Student: The target is a Cytochrome C Planctomycete-type domain-containing protein from an Acidobacteriota bacterium, possibly just one domain of it: MNDIKPIMDSNCIMCHGGPSPTAGRDFSTYAGVMTVVTPGDPNSRLIQMTRTGGAMHFYLNPNPDVRAQTIYDWIVTYAAPEQ

The starting design is a 64-residue minibinder: SDEEIERQVEELLAQMSPRVRRIVERMLAHASSTKQRLMIAQADLLFVQHGGDVEELEEFAAAQ

Predicted starting complex, target first:
């Protein structure tokens, strides 16, 4: 998940990290991210939450469309590689 | 400064309907820093302003 790690670290783990991650979702680890990802699937929960119209989209500010596309490509194009 | 950030948070909350504000304030109660509070308030206001589903937002707040 090297492609998305900067996004997860900068935009997500403030809430989805640490000892009591929001909704029990820890996005600081590949295993945690994979709870909301189905490799190759554009309907993965992470995509649906971060795309335009998703509840987490604007958490990707200041570049939410670019960051959402990076997450999409990592899942759909590259099938969510661990590295 | 923390004072200026909290003023911005209040300005954002003031733009919300009473229902949306109550939802967002539940999310803010779990925030550990003023920076996190600002991020939540900014993102959630934008979500609602762009026609986001308030029921979906409430569901996230309840998952805290």
């Amino acid at each position: 998940m090297n492609d998305i790690k900067p996004i997860m670290d900068s935009n997500c783990i403030m809430c989805h990290g640490g000892p009591s991650p929001t909704a029990g979702r820890d996005f600081s680890t590949y295993a945690g991210v994979m709870t909301v990802v189905t490799p190759g699937d554009p309907n993965s929960r992470l995509i649906q939450m971060t795309r335009t119209g998703g509840a987490m989209h604007f958490y990707l500010n200041p570049n939410p469309d670019v960051r959402a596309q990076t997450i999409y490509d990592w899942i759909v194009t590259y099938a969510a590689p661990e590295q | 400064s923390d004072e200026e950030i909290e003023r911005q948070v209040e300005e954002l909350l003031a733009q919300m309907s009473p229902r949306v504000r109550r939802i967002v304030e539940r999310m803010l109660a779990h925030a550990s820093s003023t920076k996190q509070r600002l991020m939540i308030a900014q993102a959630d206001l934008l979500f609602v302003q762009h026609g986001g589903d308030v029921e979906e937002l409430e569901e996230f707040a309840a998952a805290q």

What does the site look like?

Tutor: It offers methionines M14, M49 and M56 and aromatics F58 and Y59, all in helices, beside small loop residues such as G54 and A55. The binder lays helix 3 across this largely nonpolar surface, while helix 4 reaches target M49 and M56. All structures and binding effects here are predictions; no binder has been made or measured.

Student: What happens with Q64S, at the binder's C-terminus?

Tutor: Predicted binding is improved. Q64 only grazes target T22, and S64 has no lasting contact with the target, so the contacts don't explain the gain. This candidate becomes the template, the design on which further changes are made.

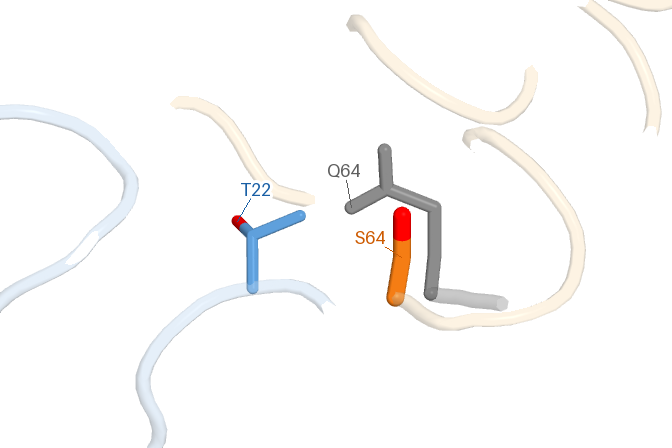
Q64S beside target T22, with the old side chain in gray, the new one in orange and the target's residues in blue. In every panel, a dashed line is a polar contact in that particular model; the description keeps to bonds found in a majority of the models.

Student: And F47Y/H50N/F60L, across helices 3 and 4?

Tutor: That candidate far outperforms the template in silico, and all three changes carry forward. Y47 lies against target G54 and A55 as F47 does, and N50 takes over from H50 against target F58. L60 keeps the contacts of F60 with target M49 and M56 but not with A55. A smaller, nonaromatic side chain may fit the methionines better, though this candidate alone can't tell us which change matters.

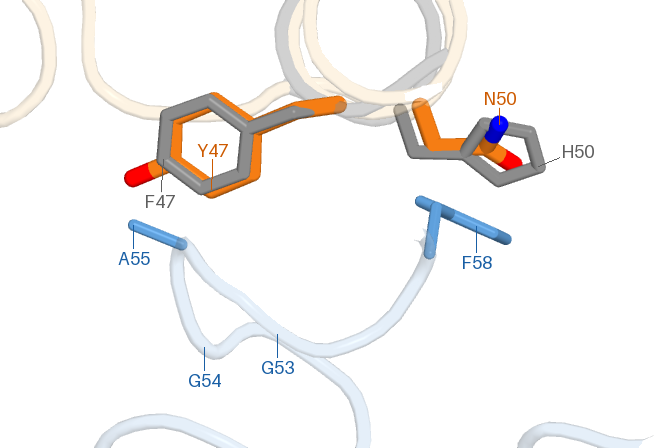
F47Y/H50N with target G53, G54, A55 and F58.

Student: How does E56W in helix 4 fare?

Tutor: It is expected to be a much weaker binder. Binder E56 just brushes target M49 and A55, and with tryptophan there the binder has no reliably predicted placement. Perhaps the bulky ring can't fit at this edge of the interface. The template keeps E56.

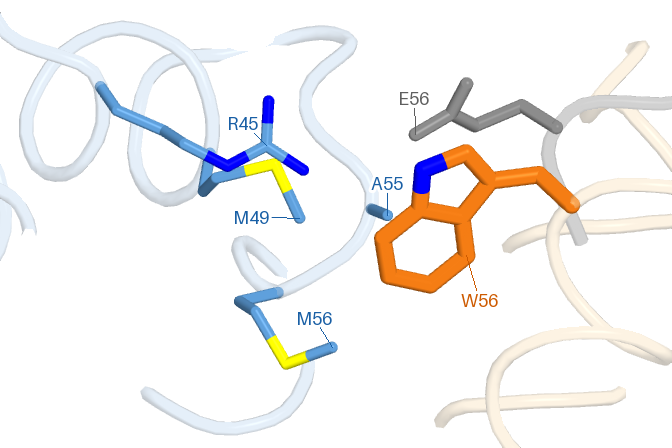
E56W with target R45, M49, A55 and M56.

Student: What about K35A/N50H/L60F, which includes two returns to starting residues?

Tutor: It is far inferior by the score, so the template stands. In helix 3, K35 rests on target M14, which A35 hardly reaches. H50 still meets target F58, and F60 still meets M49 and M56. Losing lysine's long hydrocarbon stem may cost some packing, and the restored rings may fit less well, but these effects aren't separated here.

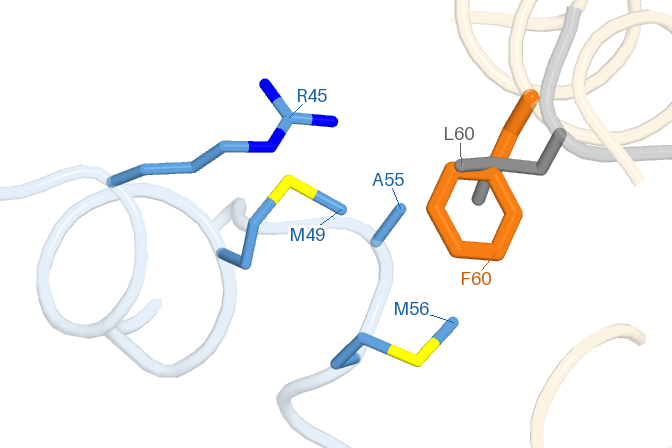
L60F with target R45, M49, A55 and M56.

Student: What does Y47L do in helix 3?

Tutor: Predicted binding is sharply reduced. Y47 covers target G54 and A55, whereas L47 reaches only A55. Binder E56 now settles against target M49 and A55, without making up the loss. Glycine leaves its backbone exposed, and a flat ring probably covers that better than branched leucine does. Y47 stays.

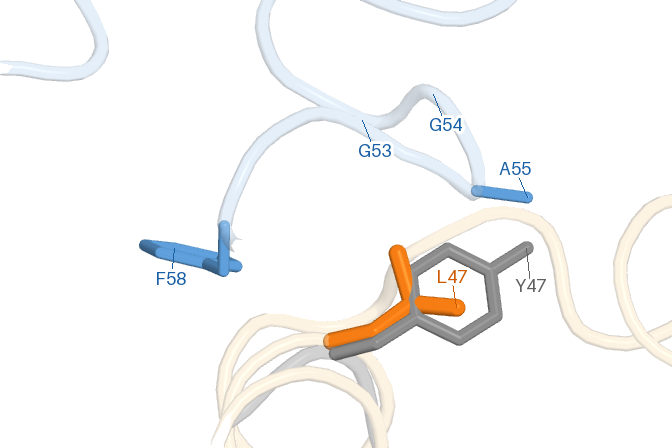
Y47L with target G53, G54, A55 and F58.

Student: And A63Y, at the end of helix 4?

Tutor: It underperforms in silico and is set aside. A63 only skims target A23, while Y63 packs against it. The added contact doesn't explain the decline, but it shows that touching more of the target need not help.

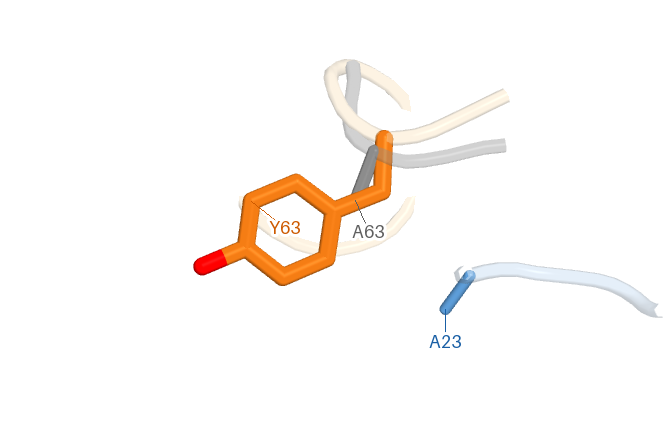
A63Y beside target A23.

Student: How about Q36V in helix 3?

Tutor: This candidate is expected to be a stronger binder, and V36 joins the template. Q36 leans on target M14 and C15, and V36 on M14 alone. A compact nonpolar group plausibly suits the methionine better than glutamine, whose amide is costly to take out of water.

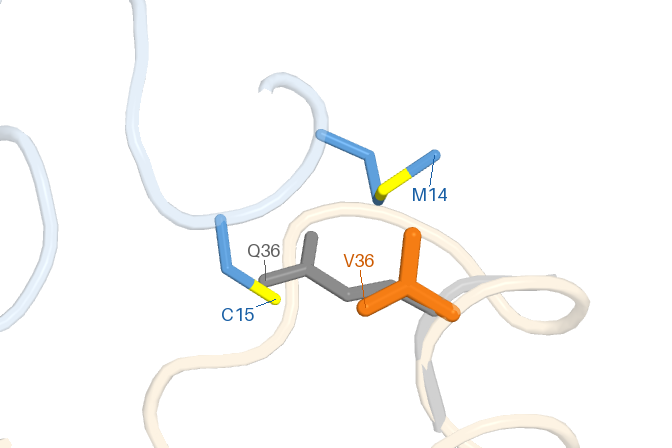
Q36V with target M14 and C15.

Student: One turn along that helix, what comes of I40G?

Tutor: By the score it is far inferior, so I40 stays. Isoleucine presses against target Y59, which glycine scarcely touches. Binder D44 gains packing on Y59, but N50 loses target F58 and L60 loses target M56. Removing the side chain seems to unsettle the wider interface, and glycine may also loosen the helix.

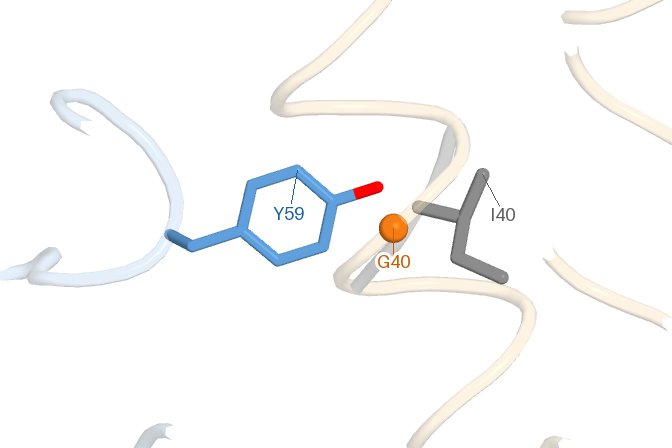
I40G beside target Y59.

Student: And A63G?

Tutor: Predicted binding is reduced. Alanine and glycine both make only glancing contact with target A23, so the contacts offer no explanation. Alanine favors a helix more than either glycine or tyrosine does, which could account for both results here. The template retains A63.

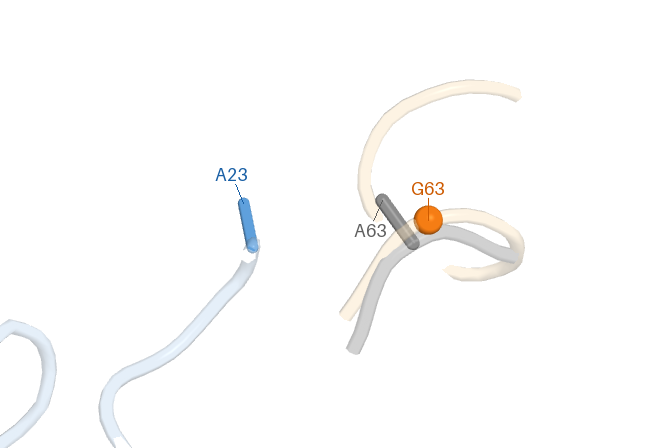
A63G beside target A23.

Student: What is the result for Y47R/L60A/S64D?

Tutor: It heavily underperforms in silico and is dropped. In the template, Y47 covers target G54 and A55, L60 sits against M49 and M56, and S64 grazes T22. The candidate has no dependable bound structure to compare. Giving up the ring and most of the leucine may remove too much nonpolar packing, but no single change can be blamed.

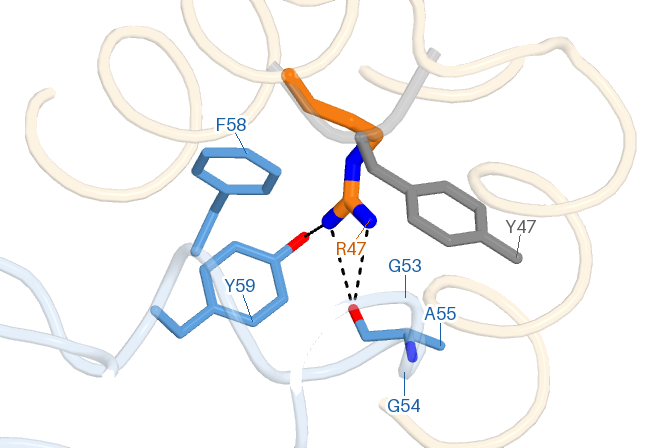
Y47R with target G53, G54, A55, F58 and Y59.

Student: How does A43M/D44A/L46N do, all in helix 3?

Tutor: A much weaker binder is expected, and the template stays as it is. A43 nestles against target F58 and Y59, D44 hydrogen-bonds to Y59, and L46 rests on F58. How the candidate would dock is uncertain. Methionine may crowd the rings, alanine can't make that side-chain hydrogen bond, and asparagine is a polar substitute for leucine. Any of these could contribute.

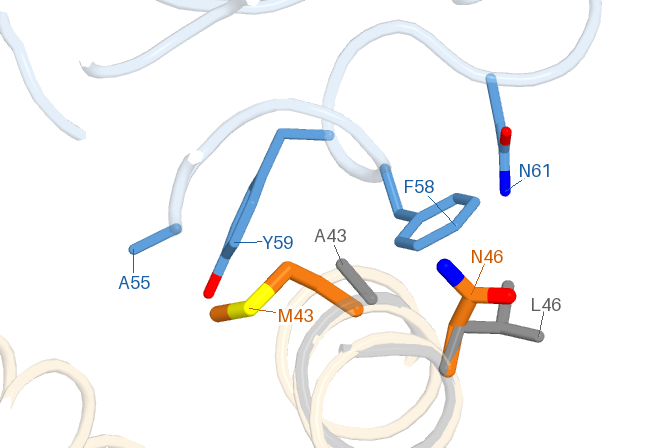
A43M/L46N, laid onto the earlier design's pose, with target A55, F58, Y59 and N61.

Student: What about L60F on its own?

Tutor: Predicted binding is greatly reduced, so L60 remains. F60 touches target M49 and M56 just as L60 does, and adds A55. I infer that shape matters more than reach, with the rigid ring fitting the methionines less well. This isolates position 60, suggesting that leucine contributes to the gain from F47Y/H50N/F60L.

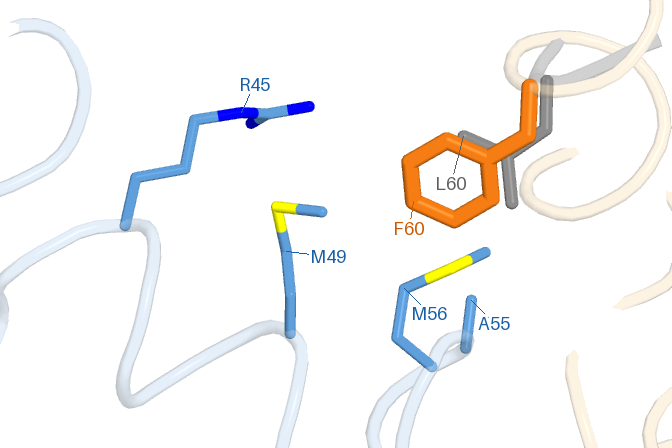
L60F among target R45, M49, A55 and M56.

Student: And L60K?

Tutor: It is far inferior by the score and isn't kept. Leucine's packing against target M49 and M56 gives way to a complex that can't be modelled with confidence. Lysine would bring a charge between nonpolar side chains, so this position seems to need greasy character as well as a suitable shape.

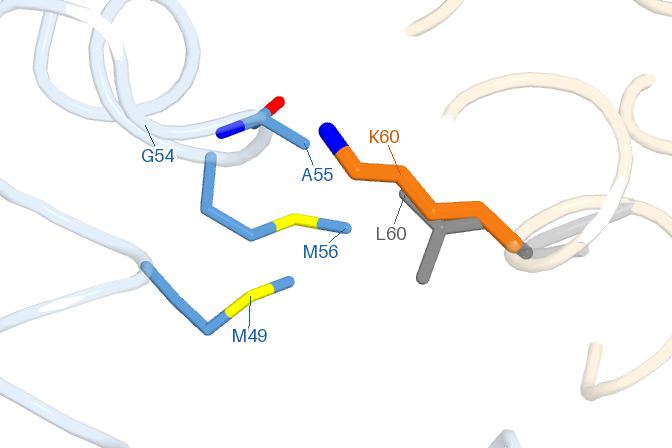
L60K, laid onto the earlier design's pose, with target M49, G54, A55 and M56.

Student: Where does D44E/E56L/L60Y come out?

Tutor: It underperforms the template in silico by a wide margin, and none of it carries forward. E44 preserves the hydrogen bond of D44 to target Y59 and adds packing there. L56 loses the faint touch of E56 on target M49 and A55. Y60 meets target M49 and A55 instead of M49 and M56, and binder Y47 slips off target G54. A ring at 60 is a plausible cause, given L60F, but it isn't isolated.

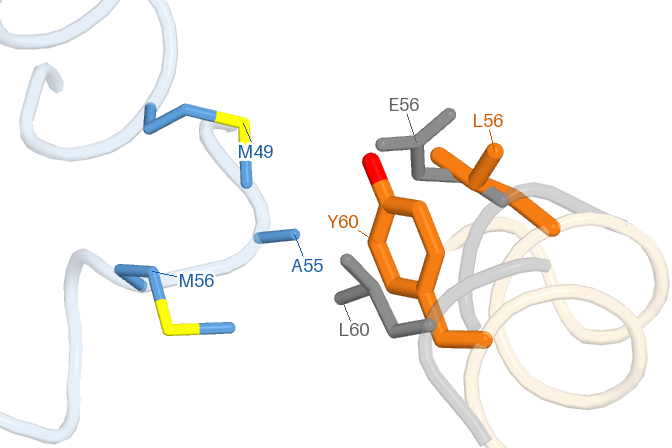
E56L/L60Y with target M49, A55 and M56.

Student: What of M27A/M39Y/Y47W, in helices 2 and 3?

Tutor: Predicted binding is much reduced, leaving the template in place. M27 lightly touches target Y59, M39 bridges M14 and Y59, and Y47 lies over G54 and A55. The candidate yields no trustworthy placement, so its contacts are unknown. The larger rings may crowd the interface, or alanine may weaken the binder's own packing.

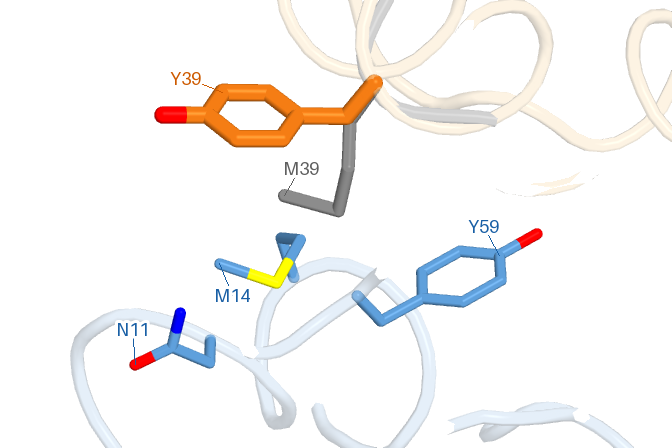
M39Y, laid onto the earlier design's pose, with target N11, M14 and Y59.

Student: And M27L/I40F/Y47L?

Tutor: This one is expected to be a far weaker binder and is not adopted. It alters the slight contact of M27 and the firmer one of I40 with target Y59, along with the ring over G54 and A55, and no convincing bound arrangement emerges. Y47L is already costly alone in an earlier template, so the other changes can't be judged separately.

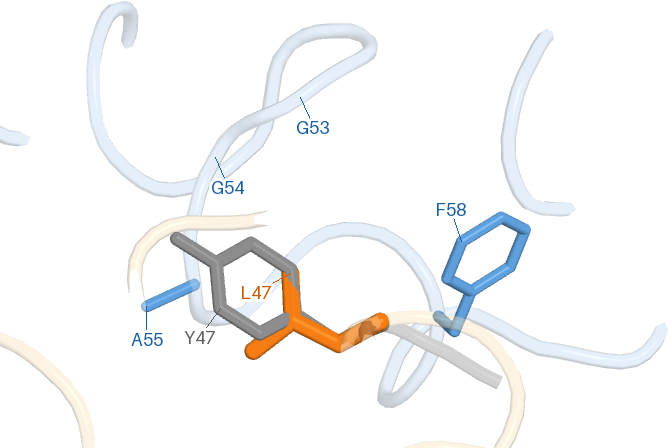
Y47L near target G53, G54, A55 and F58.

Student: Which design is best overall?

Tutor: The one carrying Q36V/F47Y/H50N/F60L/Q64S, which far outperforms the start in silico and has a confidently predicted interface: SDEEIERQVEELLAQMSPRVRRIVERMLAHASSTKVRLMIAQADLLYVQNGGDVEELEELAAAS

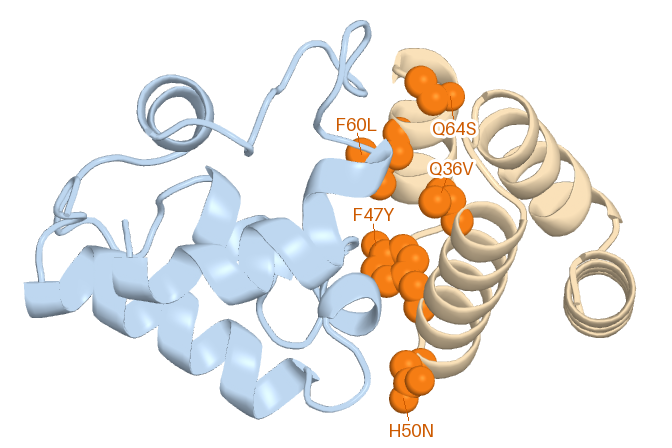
The whole final complex, with the target in pale blue, the binder in pale orange and the side chains that differ from the start as orange spheres.

Student: So what does this target want from a binder?

Tutor: The predictions favor a closely fitted, mostly nonpolar face on helix 3. Compact V36 meets target M14, M39 spans M14 and Y59, and I40 supplies hydrophobic bulk against Y59. Small A43, L46, N50 and the hydrogen-bonding D44 surround target F58 and Y59, though none of those binder positions is varied alone. Position 47 appears to want a flat ring such as tyrosine over target G54 and A55. On helix 4, the predictions favor a medium aliphatic side chain, leucine, at 60 against target M49 and M56, and alanine at 63.

They argue against glycine at binder positions 40 and 63, leucine at 47, tryptophan at 56, phenylalanine or lysine at 60, and tyrosine at 63. On this surface, a side chain's fit appears to count for more than how much of the target it touches.